Student: The target is the RNA polymerase sigma factor SigZ from Hymenobacteraceae.

Target sequence: MAPSSPNCTNNSSCSPSPTTAAHDPCTEAAMVFLSYEKALLGFIKNRVANTADAEDLSQQVLLKVHRHCETLPNVKNVRAWLYEISRHVVTDFYRKEKHTSPLLEETDVVDITEENPFHSLEACILPLLNLIPKKYAEPLRLSDLEGIPQQEIANQLGLSLSGAKSRIQRGREKLKAVFLECCHLELDRKGRLVSAEIRPDCSALQNC

Starting minibinder: GMTKEERQRLFLEYILGKIEIIMMDSKQLYKTVDFYIDLTREARREGNEEALSAYTELLGEAAEKLEIAMEEEERRNQ

A model of the two together, with the target as the first chain:
Amino acid sequence: MAPSSPNCTNNSSCSPSPTTAAHDPCTEAAMVFLSYEKALLGFIKNRVANTADAEDLSQQVLLKVHRHCETLPNVKNVRAWLYEISRHVVTDFYRKEKHTSPLLEETDVVDITEENPFHSLEACILPLLNLIPKKYAEPLRLSDLEGIPQQEIANQLGLSLSGAKSRIQRGREKLKAVFLECCHLELDRKGRLVSAEIRPDCSALQNC
Amino acid sequence: GMTKEERQRLFLEYILGKIEIIMMDSKQLYKTVDFYIDLTREARREGNEEALSAYTELLGEAAEKLEIAMEEEERRNQ
């Protein structure tokens, strides 16, 4: 379903223009849906195997967005709102069809009573840093462990400010990659890390 | 000033919090988005506006990362 353009009356330049209907929430809601349409369809297809059904459900999302368009000015996060609607439409599809979702969650109840979920990793911080190249590990340690301002790090290491910032960000990315490779992570229902344990096959960190 | 132990804890929270958001595998991101949708529905049902606002922001962040992961997977499959 394509949005109608309010400015197609003047000439050969018939493209969507935001300047004439910016305050109409229903026109805006349709335009917002269209900007996310591909992503929302992908979200639906992850849960609904039949392509024709998934496309029909995407159209039902558009109808719900339009039906609730007067809510849009009060929506604090439009992306979140669209995904909530999309999940609701999929849930209704399975309830009416009595189909089992291919993505049924296996429920793991994770005890989050631990006060500090990072406690088991504190002894491993320096060994983890040793797993990434020193040119990234050194500025990362200075910035994130020692709290030295990035300009001062640049001065100490003979880098421009942008060079120091780039190495620090790259160091964080490399540390995350090592972390994901070497550690088993458990997340709670809020997506927060509950525990992180070194995998048995990551021999570099076994002596932490 | 902060102690060395407090700084190490904040560093771990920063890095590991980013892992929650930046897990590039769309399979896990679909689950994270569902998780936050459930939390927003519970907060809304309970009338807990502070929790609703916080979970709504986390949902938006997770959904944005999911979109990036889906685009990257689509590119790899072409």

Tutor: The structures here are computed rather than measured, so every effect on binding is a prediction.

Student: The first step makes the binder swaps Y30→W and E57→D. What happens?

Tutor: The modelled interface deteriorates sharply. Y30, on binder helix 2, lies against target F43 and N46; the bulkier tryptophan keeps only N46, and the binder shifts. D57, on helix 3, gains a salt bridge to target K76. Poor fit of the larger ring may be responsible, and neither swap is kept.

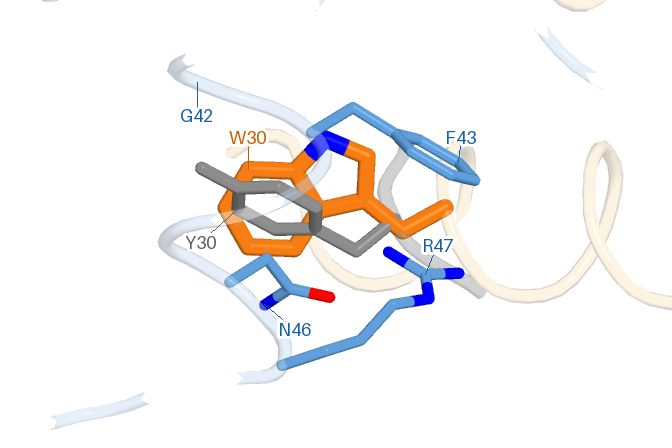
Y30→W near target F43 and N46, with the poses overlaid, the old side chain gray, the new one orange and target residues blue. Each close-up shows one of several predicted models, with close polar atoms joined by dashes; the description keeps to bonds found in a majority of the models.

Student: What about D34→R, L39→D and E67→Q?

Tutor: Predicted binding is far weaker, with no reliable placement of the binder. Originally, binder D34 pairs with target R47 and R87, while E67 forms a salt bridge with target R79 and a hydrogen bond with Y83. Reversing one charge and neutralizing the other plausibly works against these arginines. L39 has no regular target contact, though aspartate there could disturb the fold.

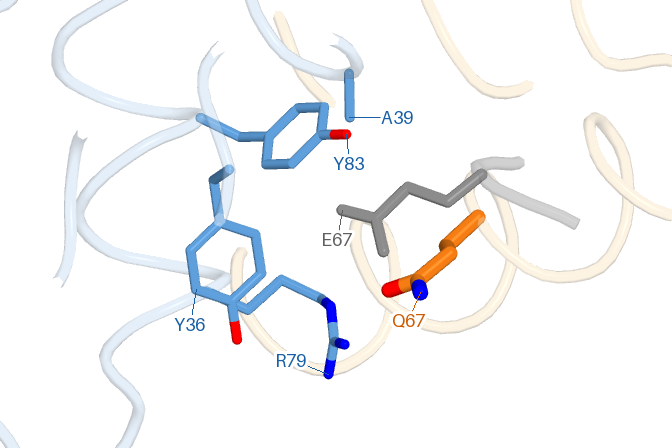
E67→Q laid onto the earlier pose, beside target Y36, A39, R79 and Y83.

Student: And E20→M with Y30→F?

Tutor: The modelled interface improves, and this becomes the current lead. E20, on helix 1, only grazes the target, whereas methionine rests against target K176. F30 keeps target F43 and N46, and its backbone gains a hydrogen bond to R47 as the binder shifts. Both swaps add nonpolar surface, which may help, but their contributions can't be separated.

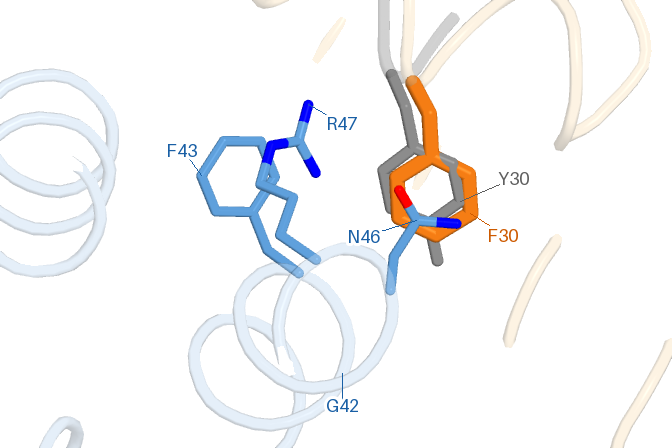
Y30→F near target F43, N46 and R47, with the poses overlaid.

Student: From that lead, how do I22→G, K27→N and K31→H fare?

Tutor: Predicted binding is stronger, so these swaps join M20 and F30 in the current lead. Glycine gives up I22's contacts with target D144 and R172. On helix 2, neither lysine engages the target steadily, but N27 hydrogen-bonds to the backbone of target R189 and H31 leans on K190. Removing positive charges near this basic loop may help, as may the accompanying shift in pose.

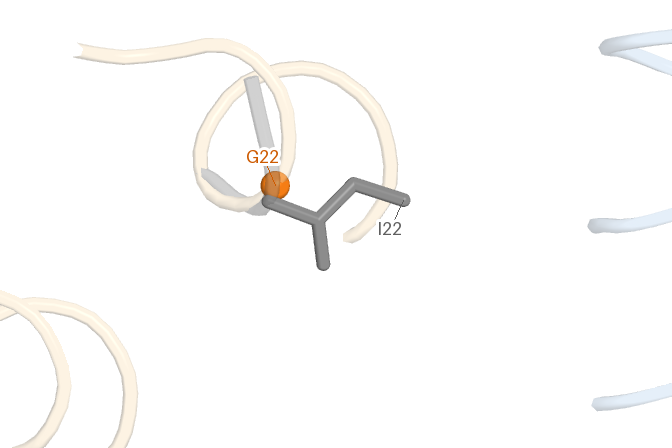
I22→G with the poses overlaid and no target residue near enough to draw.

Student: What comes of Q8→V, Y14→Q and N27→E?

Tutor: Predicted binding is about the same, and the lead stays. On helix 1, V8 keeps target I125 and trades L145 for E122, while Q14 largely loses the tyrosine's contact with target R172. E27 replaces the hydrogen bond to target R189 with a salt bridge. The gains and losses may cancel.

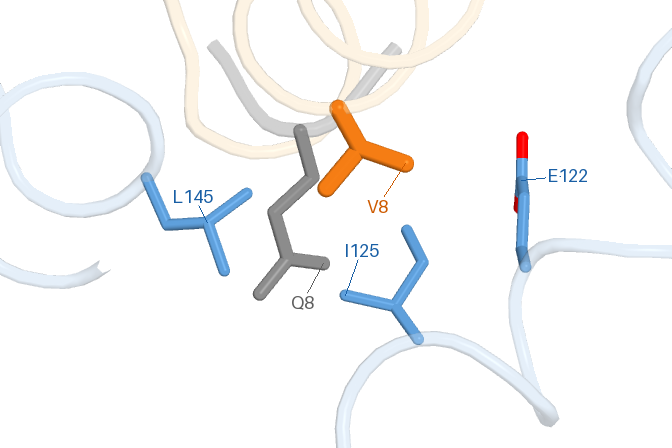
Q8→V beside target E122, I125 and L145.

Student: Suppose we make D25→N and G60→D.

Tutor: The modelled interface holds level, so neither is adopted. Binder loop position 25 has no lasting target contact either way. On helix 3, D60 adds a hydrogen bond to target N77 and a salt bridge to R79. The contacts don't explain why this brings no gain.

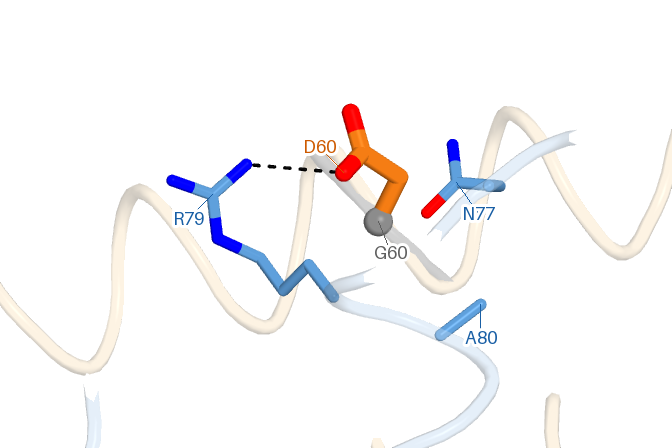
G60→D beside target N77, R79 and A80.

Student: What do F11→Y and E67→K do?

Tutor: They make predicted binding much weaker. Binder F11 nestles among target I125, L140, D144, L145 and L175; in the shifted pose, Y11 meets F118 and C208 instead. K67 loses the bonds to target R79 and Y83. A hydroxyl in a mostly nonpolar pocket and a positive charge facing arginine are both plausible causes.

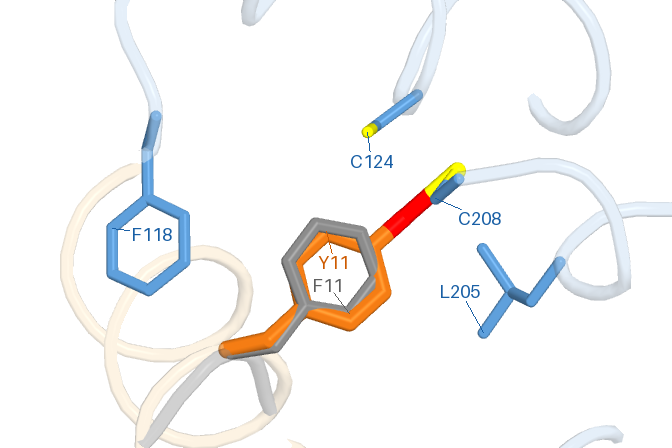
F11→Y near target F118 and C208, with the poses overlaid.

Student: Next, L12→M, D34→E and D38→Y?

Tutor: The modelled interface deteriorates greatly. On helix 1, M12 keeps target L121, I125 and F179 but loses F118 and E122. On helix 2, E34 preserves the salt bridges to target R47 and R87, while Y38 forfeits its own to R87 and finds no steady partner. Lost packing and lost charge pairing may both matter.

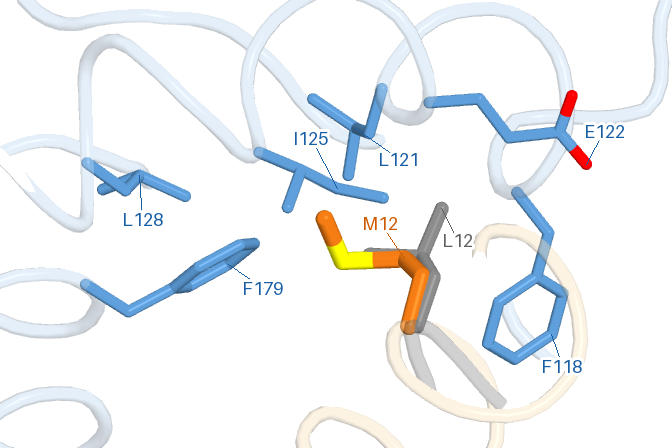
L12→M among target F118, L121, E122, I125 and F179.

Student: How about Y14→F and R41→S?

Tutor: There is little change in predicted binding, and the lead stands. F14 only brushes target R172, again suggesting that the tyrosine's contact is dispensable. S41 removes a positive charge close to target R87, which should ease repulsion, but no net benefit appears.

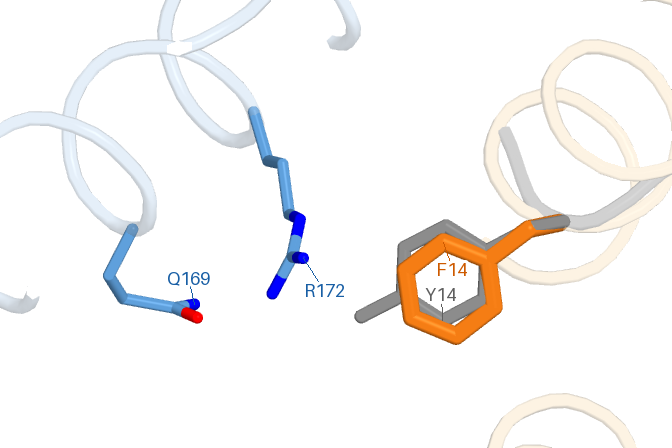
Y14→F near target Q169 and R172.

Student: And Q8→L with M24→Q?

Tutor: The modelled interface is no better or worse, so both are set aside. L8 keeps target I125 but loses L145. In the binder's loop, Q24 gives up target L187 and hydrogen-bonds to the backbone of G191. Position 8 seems permissive, since glutamine, valine and leucine all reach I125.

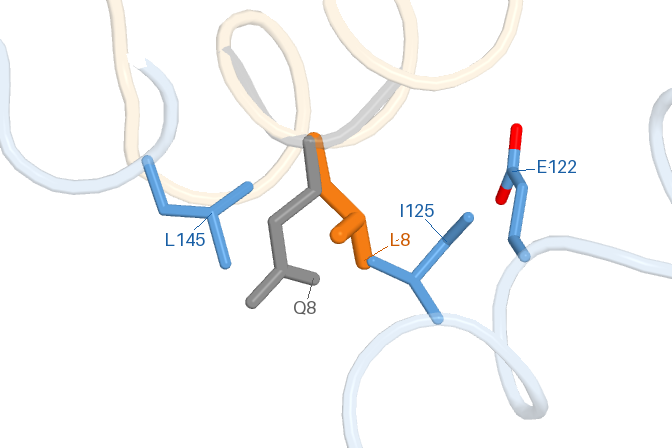
Q8→L with target E122, I125 and L145.

Student: What follows from T56→S, E67→F and E74→Q, all on helix 3?

Tutor: Predicted binding is far weaker. F67 sits against target Y36, A39 and R79 but cannot make the glutamate's salt bridge or hydrogen bond. S56 loses target N77, and Q74 touches target K38 without the former salt bridge. I suspect position 67, though this step doesn't isolate it.

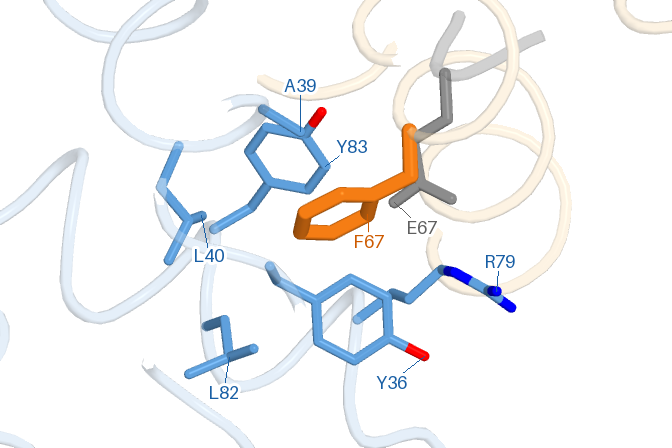
E67→F among target Y36, A39, R79 and Y83.

Student: What about I15→D, T40→R and E67→Y?

Tutor: The modelled interface deteriorates severely, leaving no trustworthy pose. Binder I15 normally lies against target R172 and L175, so aspartate puts charge into a partly nonpolar contact. T40 is only lightly in touch with target E84, and Y67 removes the charge facing target R79. Any of these swaps could contribute.

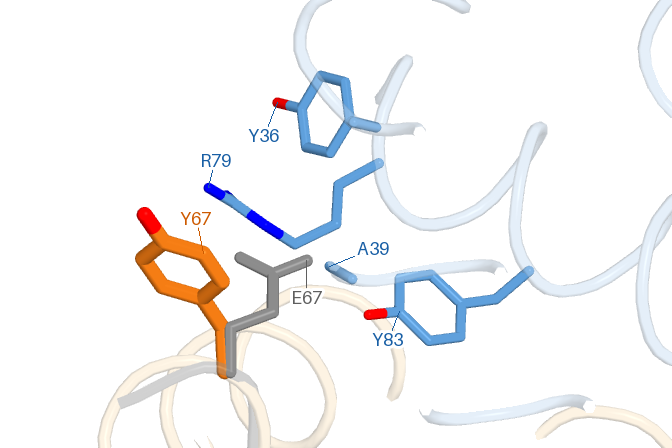
E67→Y laid onto the earlier pose, near target Y36, A39, R79 and Y83.

Student: How does E57→D do alongside E74→Q?

Tutor: Predicted binding holds steady, and the lead is unchanged. Either acid at binder position 57 just skims target N77, and Q74 hydrogen-bonds to target K38 in place of the salt bridge. That tolerance points toward Y30→W in the first step, and away from E74→Q in the step containing E67→F.

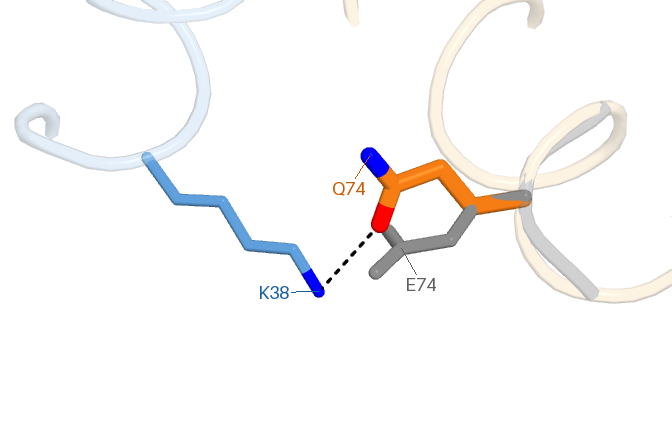
E74→Q beside target K38.

Student: What happens with F11→L, R44→Q and E50→K?

Tutor: The modelled interface is comparable, and the swaps are not kept. L11 still reaches target D144, L145 and L175, though not I125 or L140, so that pocket apparently accepts a smaller nonpolar side chain. Q44 drops the salt bridge to target E84, and binder position 50 hardly meets the target either way.

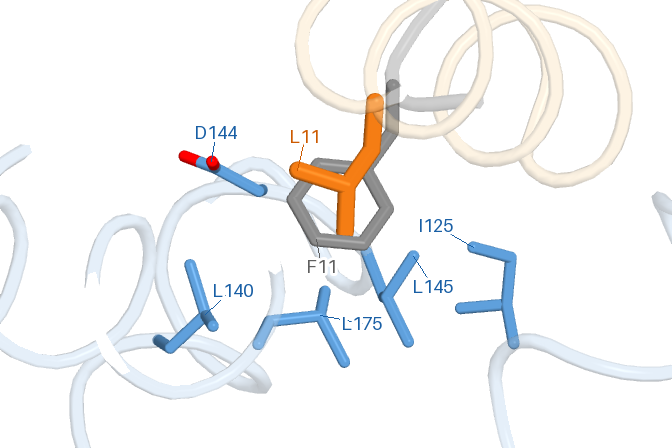
F11→L among target I125, L140, D144, L145 and L175.

Student: And F30→D with V33→I?

Tutor: Predicted binding stays much the same, as does the lead. D30 loses target F43 but gains a hydrogen bond to N46 and a salt bridge to R47. I33 keeps target F43 and also reaches Y83. These gains may compensate for the missing ring, so losing F43 contact cannot by itself explain the tryptophan result.

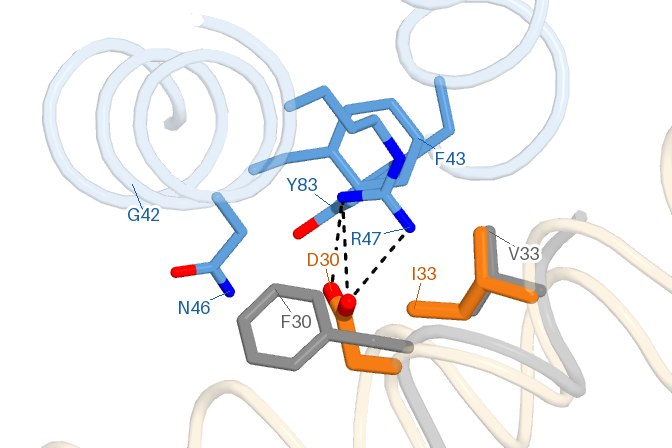
F30→D and V33→I near target F43, N46, R47 and Y83.

Student: What is the effect of R7→W and T56→Q?

Tutor: The modelled interface is essentially unchanged, so neither is carried forward. W7, on helix 1, covers target L145, E146 and G147 as arginine does, losing only D144. Q56 meets target N77 through a backbone hydrogen bond. Neither position seems to need its original side chain.

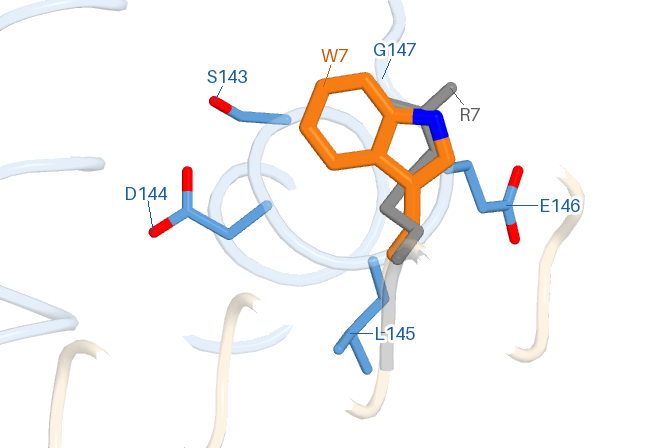
R7→W beside target D144, L145, E146 and G147.

Student: How do L16→A, E57→M and E74→Y turn out?

Tutor: Predicted binding is much weaker, and the binder takes a different pose. L16, on helix 1, fits against target F118, L121 and F179; alanine retains only F179. M57 scarcely reaches the target, and Y74 loses target K38. Shrinking the leucine plausibly loosens the hydrophobic contact, though the other swaps may contribute.

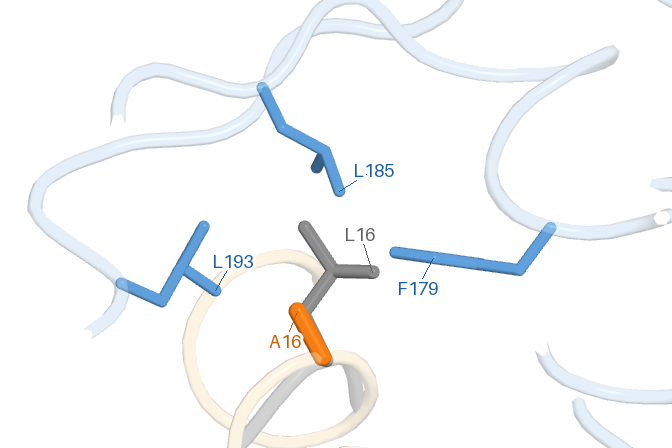
L16→A near target F179, L185 and L193, with the poses overlaid.

Student: Which design is best overall?

Tutor: The one carrying E20→M, I22→G, K27→N, Y30→F and K31→H. Its predicted binding is far stronger than the starting design's, and its interface is modelled with confidence.

Final sequence: GMTKEERQRLFLEYILGKIMIGMMDSNQLFHTVDFYIDLTREARREGNEEALSAYTELLGEAAEKLEIAMEEEERRNQ

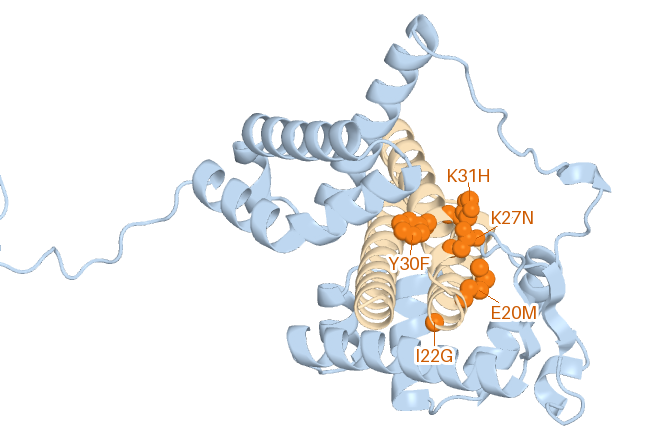
The final complex, with the target pale blue, the binder pale orange and side chains that differ from the start as orange spheres.

Student: So what does this target want from a binder?

Tutor: The predictions favor nonpolar side chains along binder helix 1. F11, L12, I15, L16 and I19 cover the target surface around F118, L121, I125, L145, L175 and F179, with leucine also tolerated at 11. Binder M20 and M23 extend that contact to target L187, while N27, Q28 and H31 meet the loop around target R189 and K190.

On helices 2 and 3, they favor acids facing arginines: binder D34 toward target R47 and R87, D38 toward R87, and E67 toward R79 and Y83. Every variant replacing E67 is predicted to bind far more weakly, although each carries other swaps too. Binder position 30 accepts phenylalanine, or aspartate alongside I33, and positions 7, 8 and 14 appear flexible.

The predictions argue against removing those acidic charges, adding polarity at binder 11 or 15, shrinking L16 or placing tryptophan at 30, with the caveat that each such swap comes in combination with others.